The target is YcjD, an uncharacterized protein from Escherichia coli.

Target sequence: MIDKIKSNARDLRRNLTLQERKLWRYLRSRRFSDFKFRRQHPVGSYILDFACCSARVVVELDGGQHDLAVAYDSRRTSWLESQGWTVLRFWNNEIDCNEETVLENILQELNRRSPSP

Starting minibinder: MRRLREAFAEVIDILFDELPRYDPSLSRETVRGWARRFSRIIREIRRRGRRDRLRKAREVKELLEEILRSAGPSMRERVAEALRRLEEAIREEQ

The structures and binding effects here were computed rather than measured, so they may be mistaken.

## Mutant 1: I42F+R53I

Predicted affinity fell with I42F+R53I, and the starting design stayed. On the binder's helix 2, F42 met the same target residues as isoleucine had (L68, A69 and Y72), while position 53 on helix 3 still touched target L68. The binder shifted, perhaps to accommodate the ring, but either substitution could have been responsible.

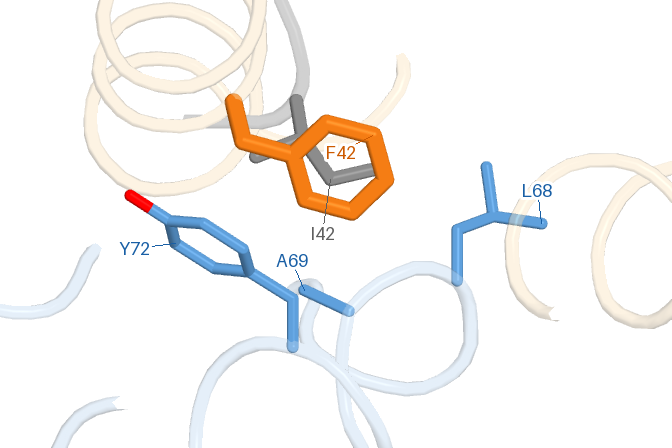
I42F beside target L68, A69 and Y72, with the old side chain gray, the new one orange and target residues blue. Dashes in these pictures mark polar contacts in a single prediction; the discussion ignores those that don't recur across predictions.

## Mutant 2: R5A+R36L

R5A+R36L brought a large predicted gain and became the best design so far. On helix 2, R36 had reached target P42 and hydrogen-bonded to the G44 backbone. Leucine lay against target S45, Y46 and I47, a plausible home for a compact hydrophobic group, and in the shifted pose binder R32 took over the hydrogen bond. Position 5, on helix 1, only grazed the target before and after.

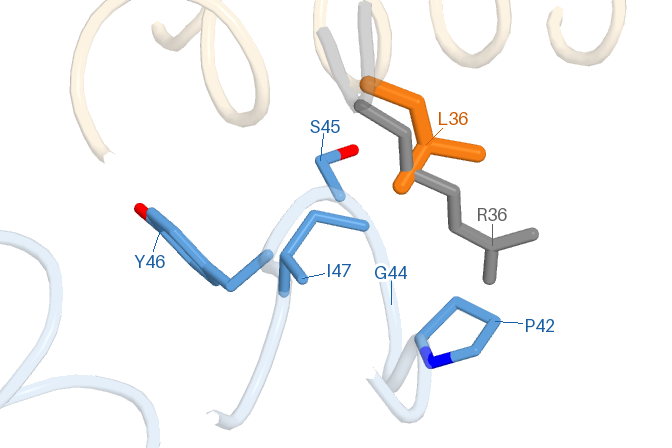
R36L with target P42, G44, S45, Y46 and I47.

## Mutant 3: I42M+K61R

Computed binding went up with I42M+K61R, and both substitutions were kept. Like isoleucine, M42 rested against target A69 and Y72, while position 61 on helix 3 made no lasting contact with either side chain. Flexible methionine may fit the tyrosine ring better, though it was not tested alone.

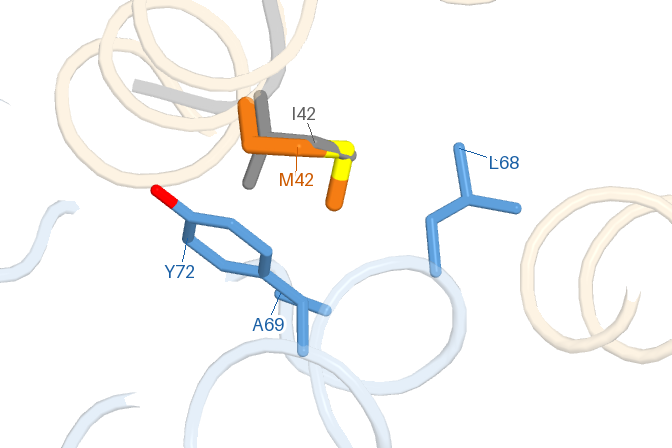
I42M next to target L68, A69 and Y72.

## Mutant 4: A5E+R48S

A5E+R48S weakened predicted binding and was dropped. Where alanine had been small and neutral, E5 put a negative charge near target D67, suggesting repulsion. On helix 2, serine also gave up R48's faint contact with target N15 and T17.

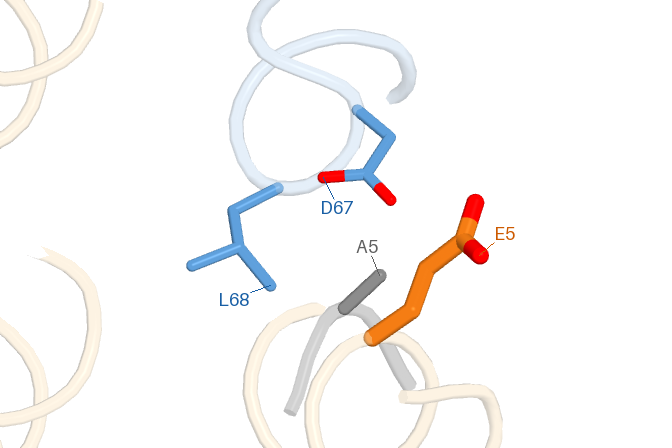
A5E near target D67 and L68.

## Mutant 5: R48W

R48W left predicted affinity about the same and was not kept. Tryptophan leaned on target T17, which arginine had only brushed. Elsewhere, binder I12 and F16 lost touch with target R75, so gains and losses may have cancelled.

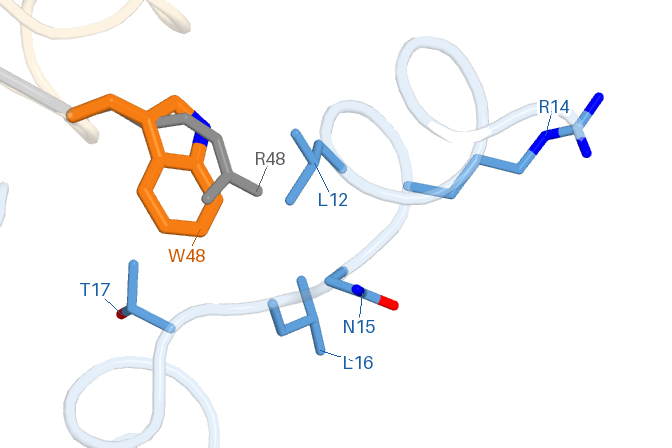
R48W alongside target L12, R14, N15, L16 and T17.

## Mutant 6: R43N+G49H

Computed binding hardly moved with R43N+G49H, so the best design so far stood. On helix 2, asparagine traded R43's salt bridge with target D49 for a hydrogen bond to the target's I47 backbone. In the following binder loop, H49 bonded to the backbone of target G63, which glycine had scarcely reached. One substitution may have masked the other.

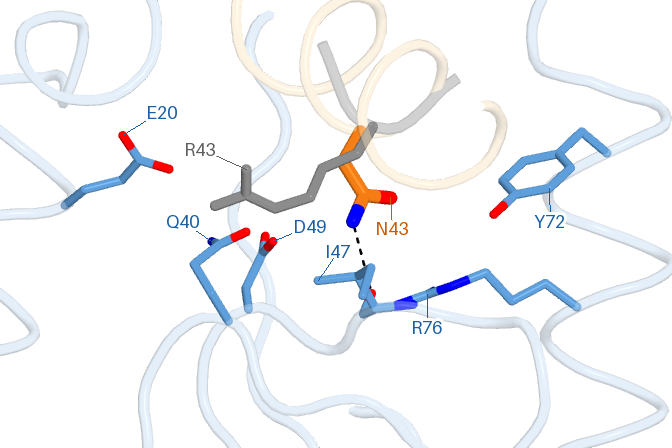
R43N among target E20, Q40, I47 and D49.

## Mutant 7: F38M+R53N

F38M+R53N made little difference to predicted binding and was set aside. Position 38 on helix 2 lost its contact with target Y72. N53 stayed against target L68 but lacked arginine's salt bridge to D67. Neither lost interaction seemed essential, although new contacts from binder M1 may have compensated.

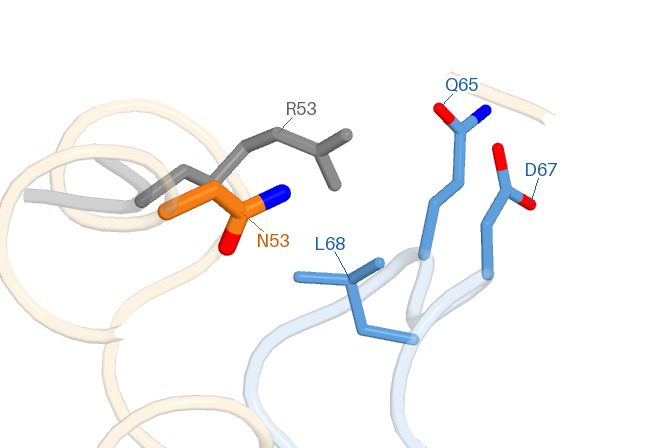
R53N with target Q65, D67 and L68.

## Mutant 8: A35G

A slight predicted loss followed A35G, and alanine stayed. Both residues only skimmed target S45, so the contacts explained little. Glycine's flexibility may have made helix 2 less stable.

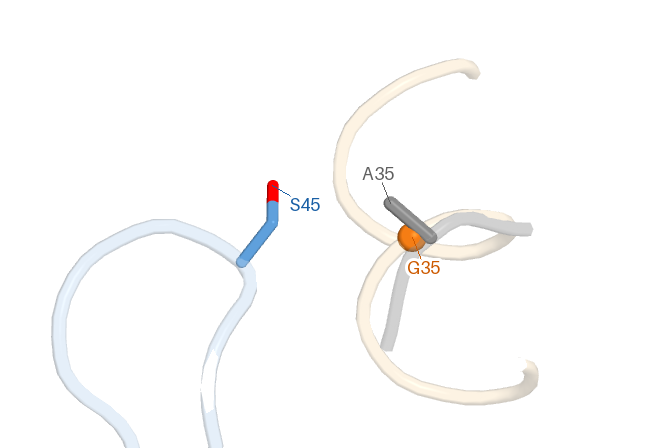
A35G beside target S45.

## Mutant 9: L36R+R50L

With L36R+R50L, predicted affinity fell sharply, and the pair was discarded. R36 reclaimed the hydrogen bond to target G44 at the expense of binder R32. On helix 3, position 50 moved from target Q65 to L68, and binder R53 lost its salt bridge to target D67. This mutant alone could not separate the effects.

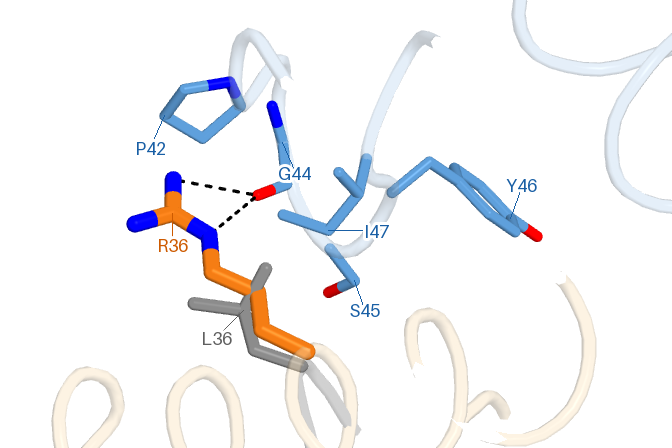
L36R against target P42, G44, S45, Y46 and I47.

## Mutant 10: D13E+D17Y

D13E+D17Y produced a large predicted loss and was rejected. On helix 1, D13 had formed a salt bridge with target R75, with binder D17 at the fringe of the same arginine. The mutant could not be placed reliably on the target, so its contacts offered no explanation.

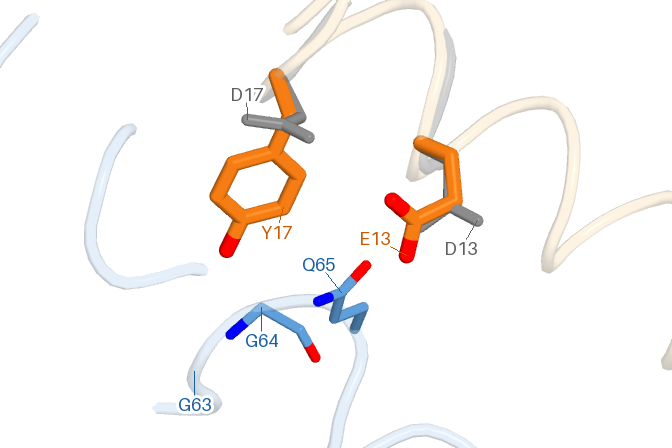
D13E+D17Y near target G63, G64 and Q65, with the old binder overlaid on the new pose.

## Mutant 11: L4I+D17F

Computed binding went down with L4I+D17F, and neither was kept. Position 4 on helix 1 still touched target L68, and position 17 remained at the edge of target R75, which lost its contact with binder I12. Removing a negative charge near R75 might have hurt both here and in mutant 10, but that change was never isolated.

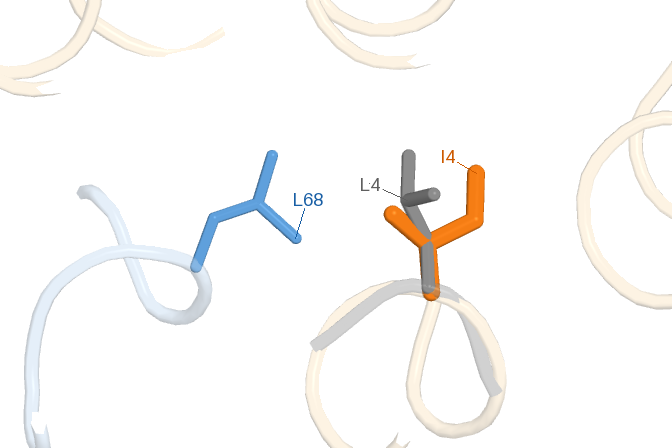
L4I next to target L68.

## Mutant 12: M1K+R40K

Predicted affinity held steady with M1K+R40K, which was not carried forward. The binder's first residue remained marginal to target D67. On helix 2, lysine kept the charge of R40 but loosened its contact with target I47, apparently at little cost.

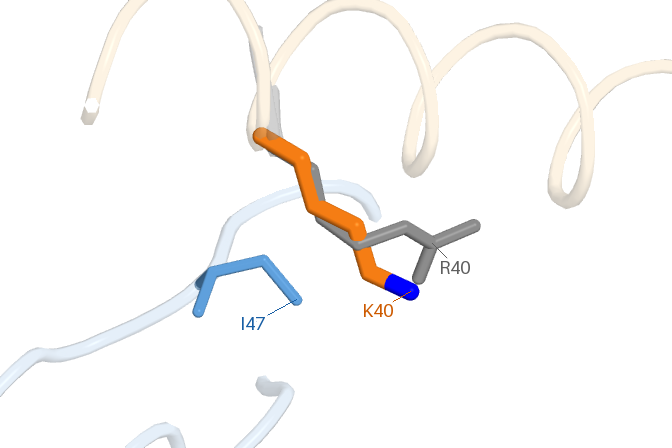
R40K beside target I47.

## Mutant 13: A35Y+M42N

Predicted binding was far weaker for A35Y+M42N, and it was dropped. No trustworthy pose emerged. Polar asparagine may have been a poor replacement for methionine against target A69 and Y72, or tyrosine may have been too bulky near target S45.

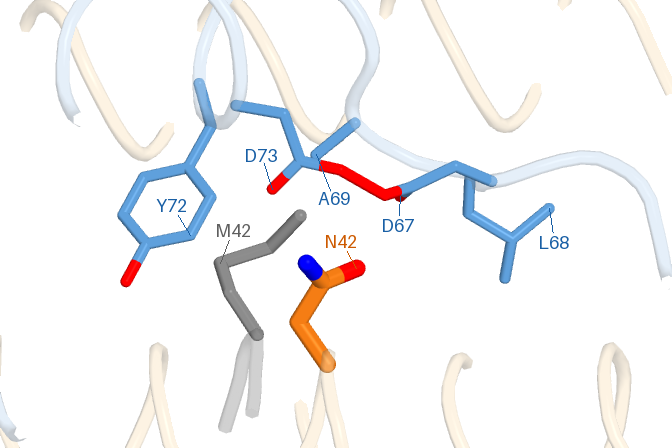
M42N with target D67, L68, A69, Y72 and D73.

## Mutant 14: I12V

Predicted affinity rose with I12V, making it the best design so far. From helix 1, isoleucine had touched target A71, Y72 and R75. Valine touched only Y72, and binder S39 regained close contact with that ring. Trimming the side chain may have let the helices settle around the tyrosine, with fit mattering more than reach.

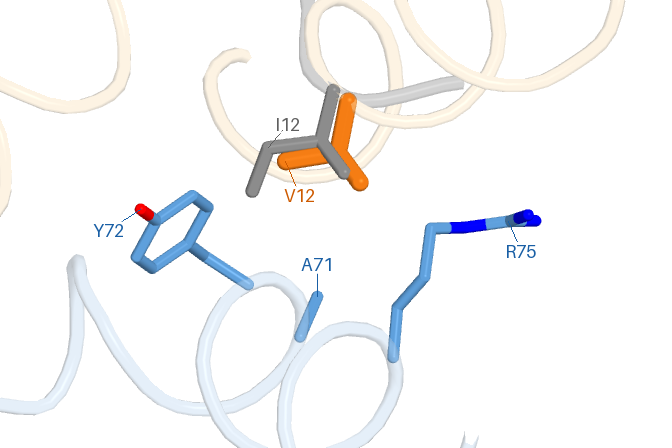
I12V facing target A71, Y72 and R75.

## Mutant 15: R46E

R46E sent computed binding down, so arginine stayed. On helix 2, R46 had formed a salt bridge with target D73 while lying near the target's positive R89. Glutamate paired with R89 and kept the backbone hydrogen bond to target G63, but sat close to the target's acidic D62 and D73. On balance, this patch seemed to prefer a positive charge.

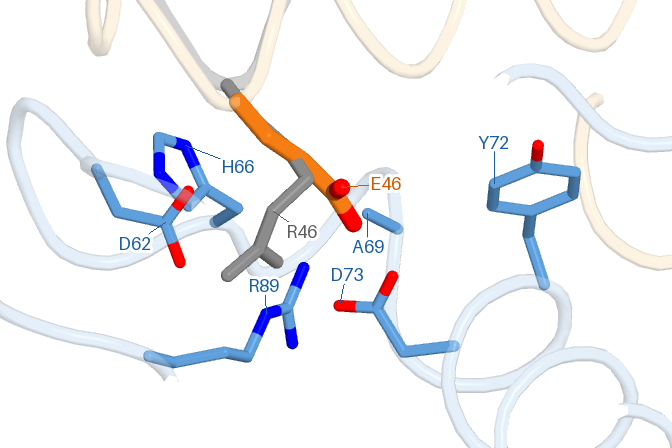
R46E among target D62, H66, A69, D73 and R89.

## Mutant 16: R46H

R46H gave a predicted loss and was not kept. The binder shifted, and histidine lay against target N15, without arginine's links to target D62, G63 and D73. Shorter and mostly neutral, it probably could not stand in for the salt bridge.

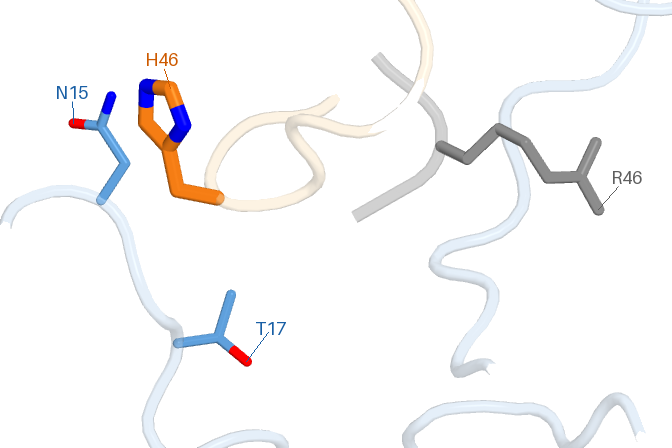
R46H near target N15 and T17, with the old binder overlaid on the new pose.

## Mutant 17: L36R

On its own, L36R made predicted binding much weaker, and leucine stayed. Arginine again reached target P42 and G44, the pose moved, and binder R32 lost its hydrogen bond to G44. Binder R43 also lost a salt bridge with target E20. This reversal suggested that leucine drove much of the gain in mutant 2.

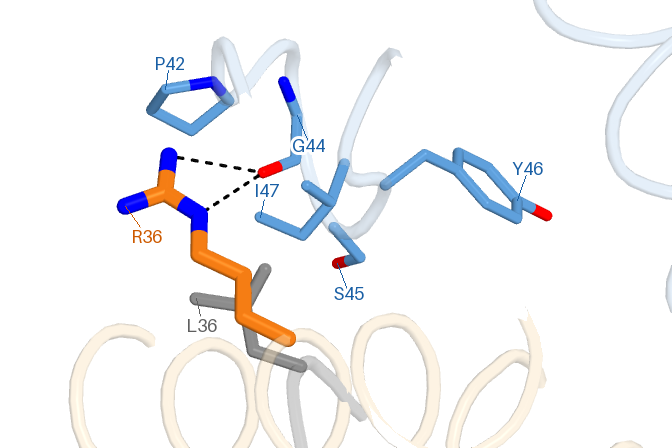
L36R beside target P42, G44, S45, Y46 and I47.

## Mutant 18: L36Y+R53H

L36Y+R53H lowered predicted affinity and was discarded. Tyrosine covered more of the target than leucine, adding I5, P42 and Y46, but like arginine it took the G44 hydrogen bond from binder R32. H53 lacked the salt bridge to target D67. Since mutant 7 had tolerated that loss, tyrosine was the likelier cause.

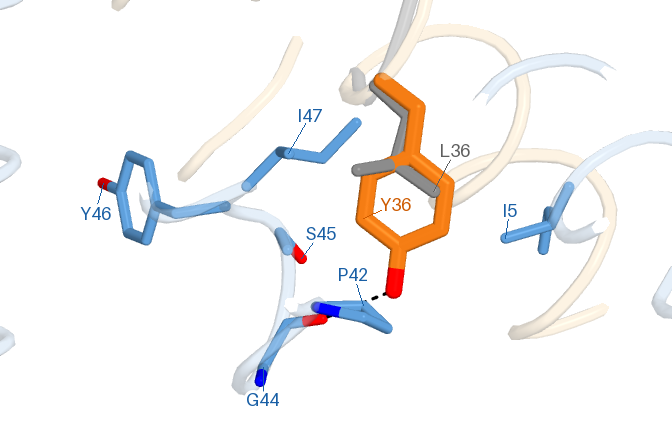
L36Y with target I5, P42, G44, S45, Y46 and I47, the old binder overlaid on the new pose.

## Mutant 19: F16T

Computed binding went down with F16T, and phenylalanine stayed. From helix 1, its ring had spanned target S45, Y46, Y72 and R75. Threonine only just reached S45 and Y46, probably leaving a gap between these stretches of the target.

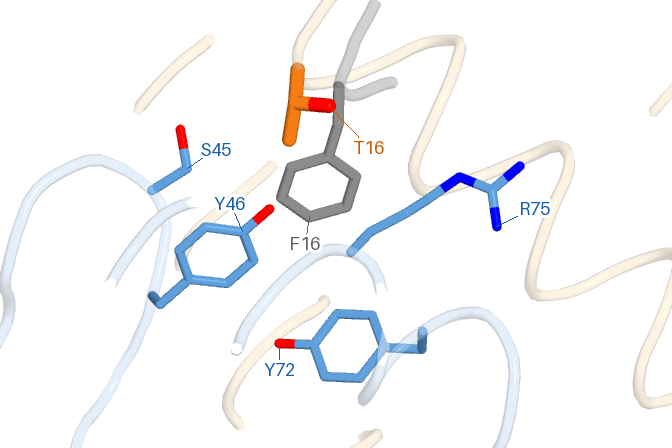
F16T amid target S45, Y46, Y72 and R75.

## The final design

The best design overall was mutant 14, carrying R5A+I12V+R36L+I42M+K61R. Its interface was confidently modelled, and its predicted binding was far stronger than the starting design's.

Final sequence: MRRLAEAFAEVVDILFDELPRYDPSLSRETVRGWALRFSRIMREIRRRGRRDRLRKAREVRELLEEILRSAGPSMRERVAEALRRLEEAIREEQ

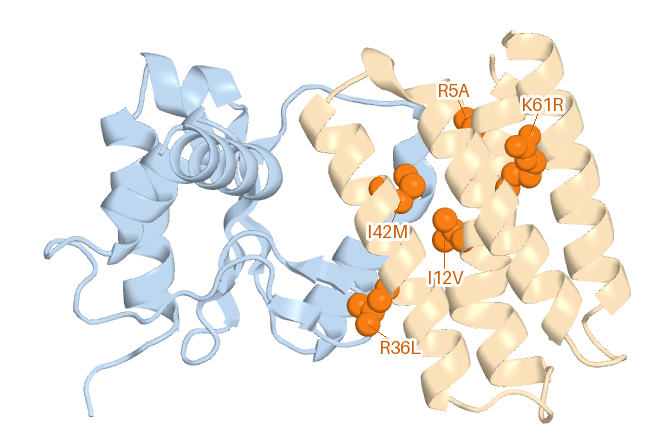
The final complex, with the target pale blue, the binder pale orange and side chains that differ from the start as orange spheres.

## What YcjD wants from a binder

The predictions favored well-sized hydrophobic side chains facing the target's S45 to I47 stretch and Y72. Single substitutions supported a compact leucine at binder position 36, a small valine at 12 and a broad aromatic ring at 16. Methionine at 42 was favored too, though only as part of a pair. Binder L4 and F8 covered target L68.

Around this core, the predictions favored arginine at binder position 46, opposite target D73. The final model also paired binder D13 with target R75, and binder R43 with target E20 and D49, although neither position was tested alone.

The predictions argued most clearly against arginine at binder position 36, glutamate or histidine at 46 and threonine at 16, and mildly against glycine at 35. Paired substitutions also cast doubt on tyrosine at 36, an acid at 5 and aromatics in place of D17.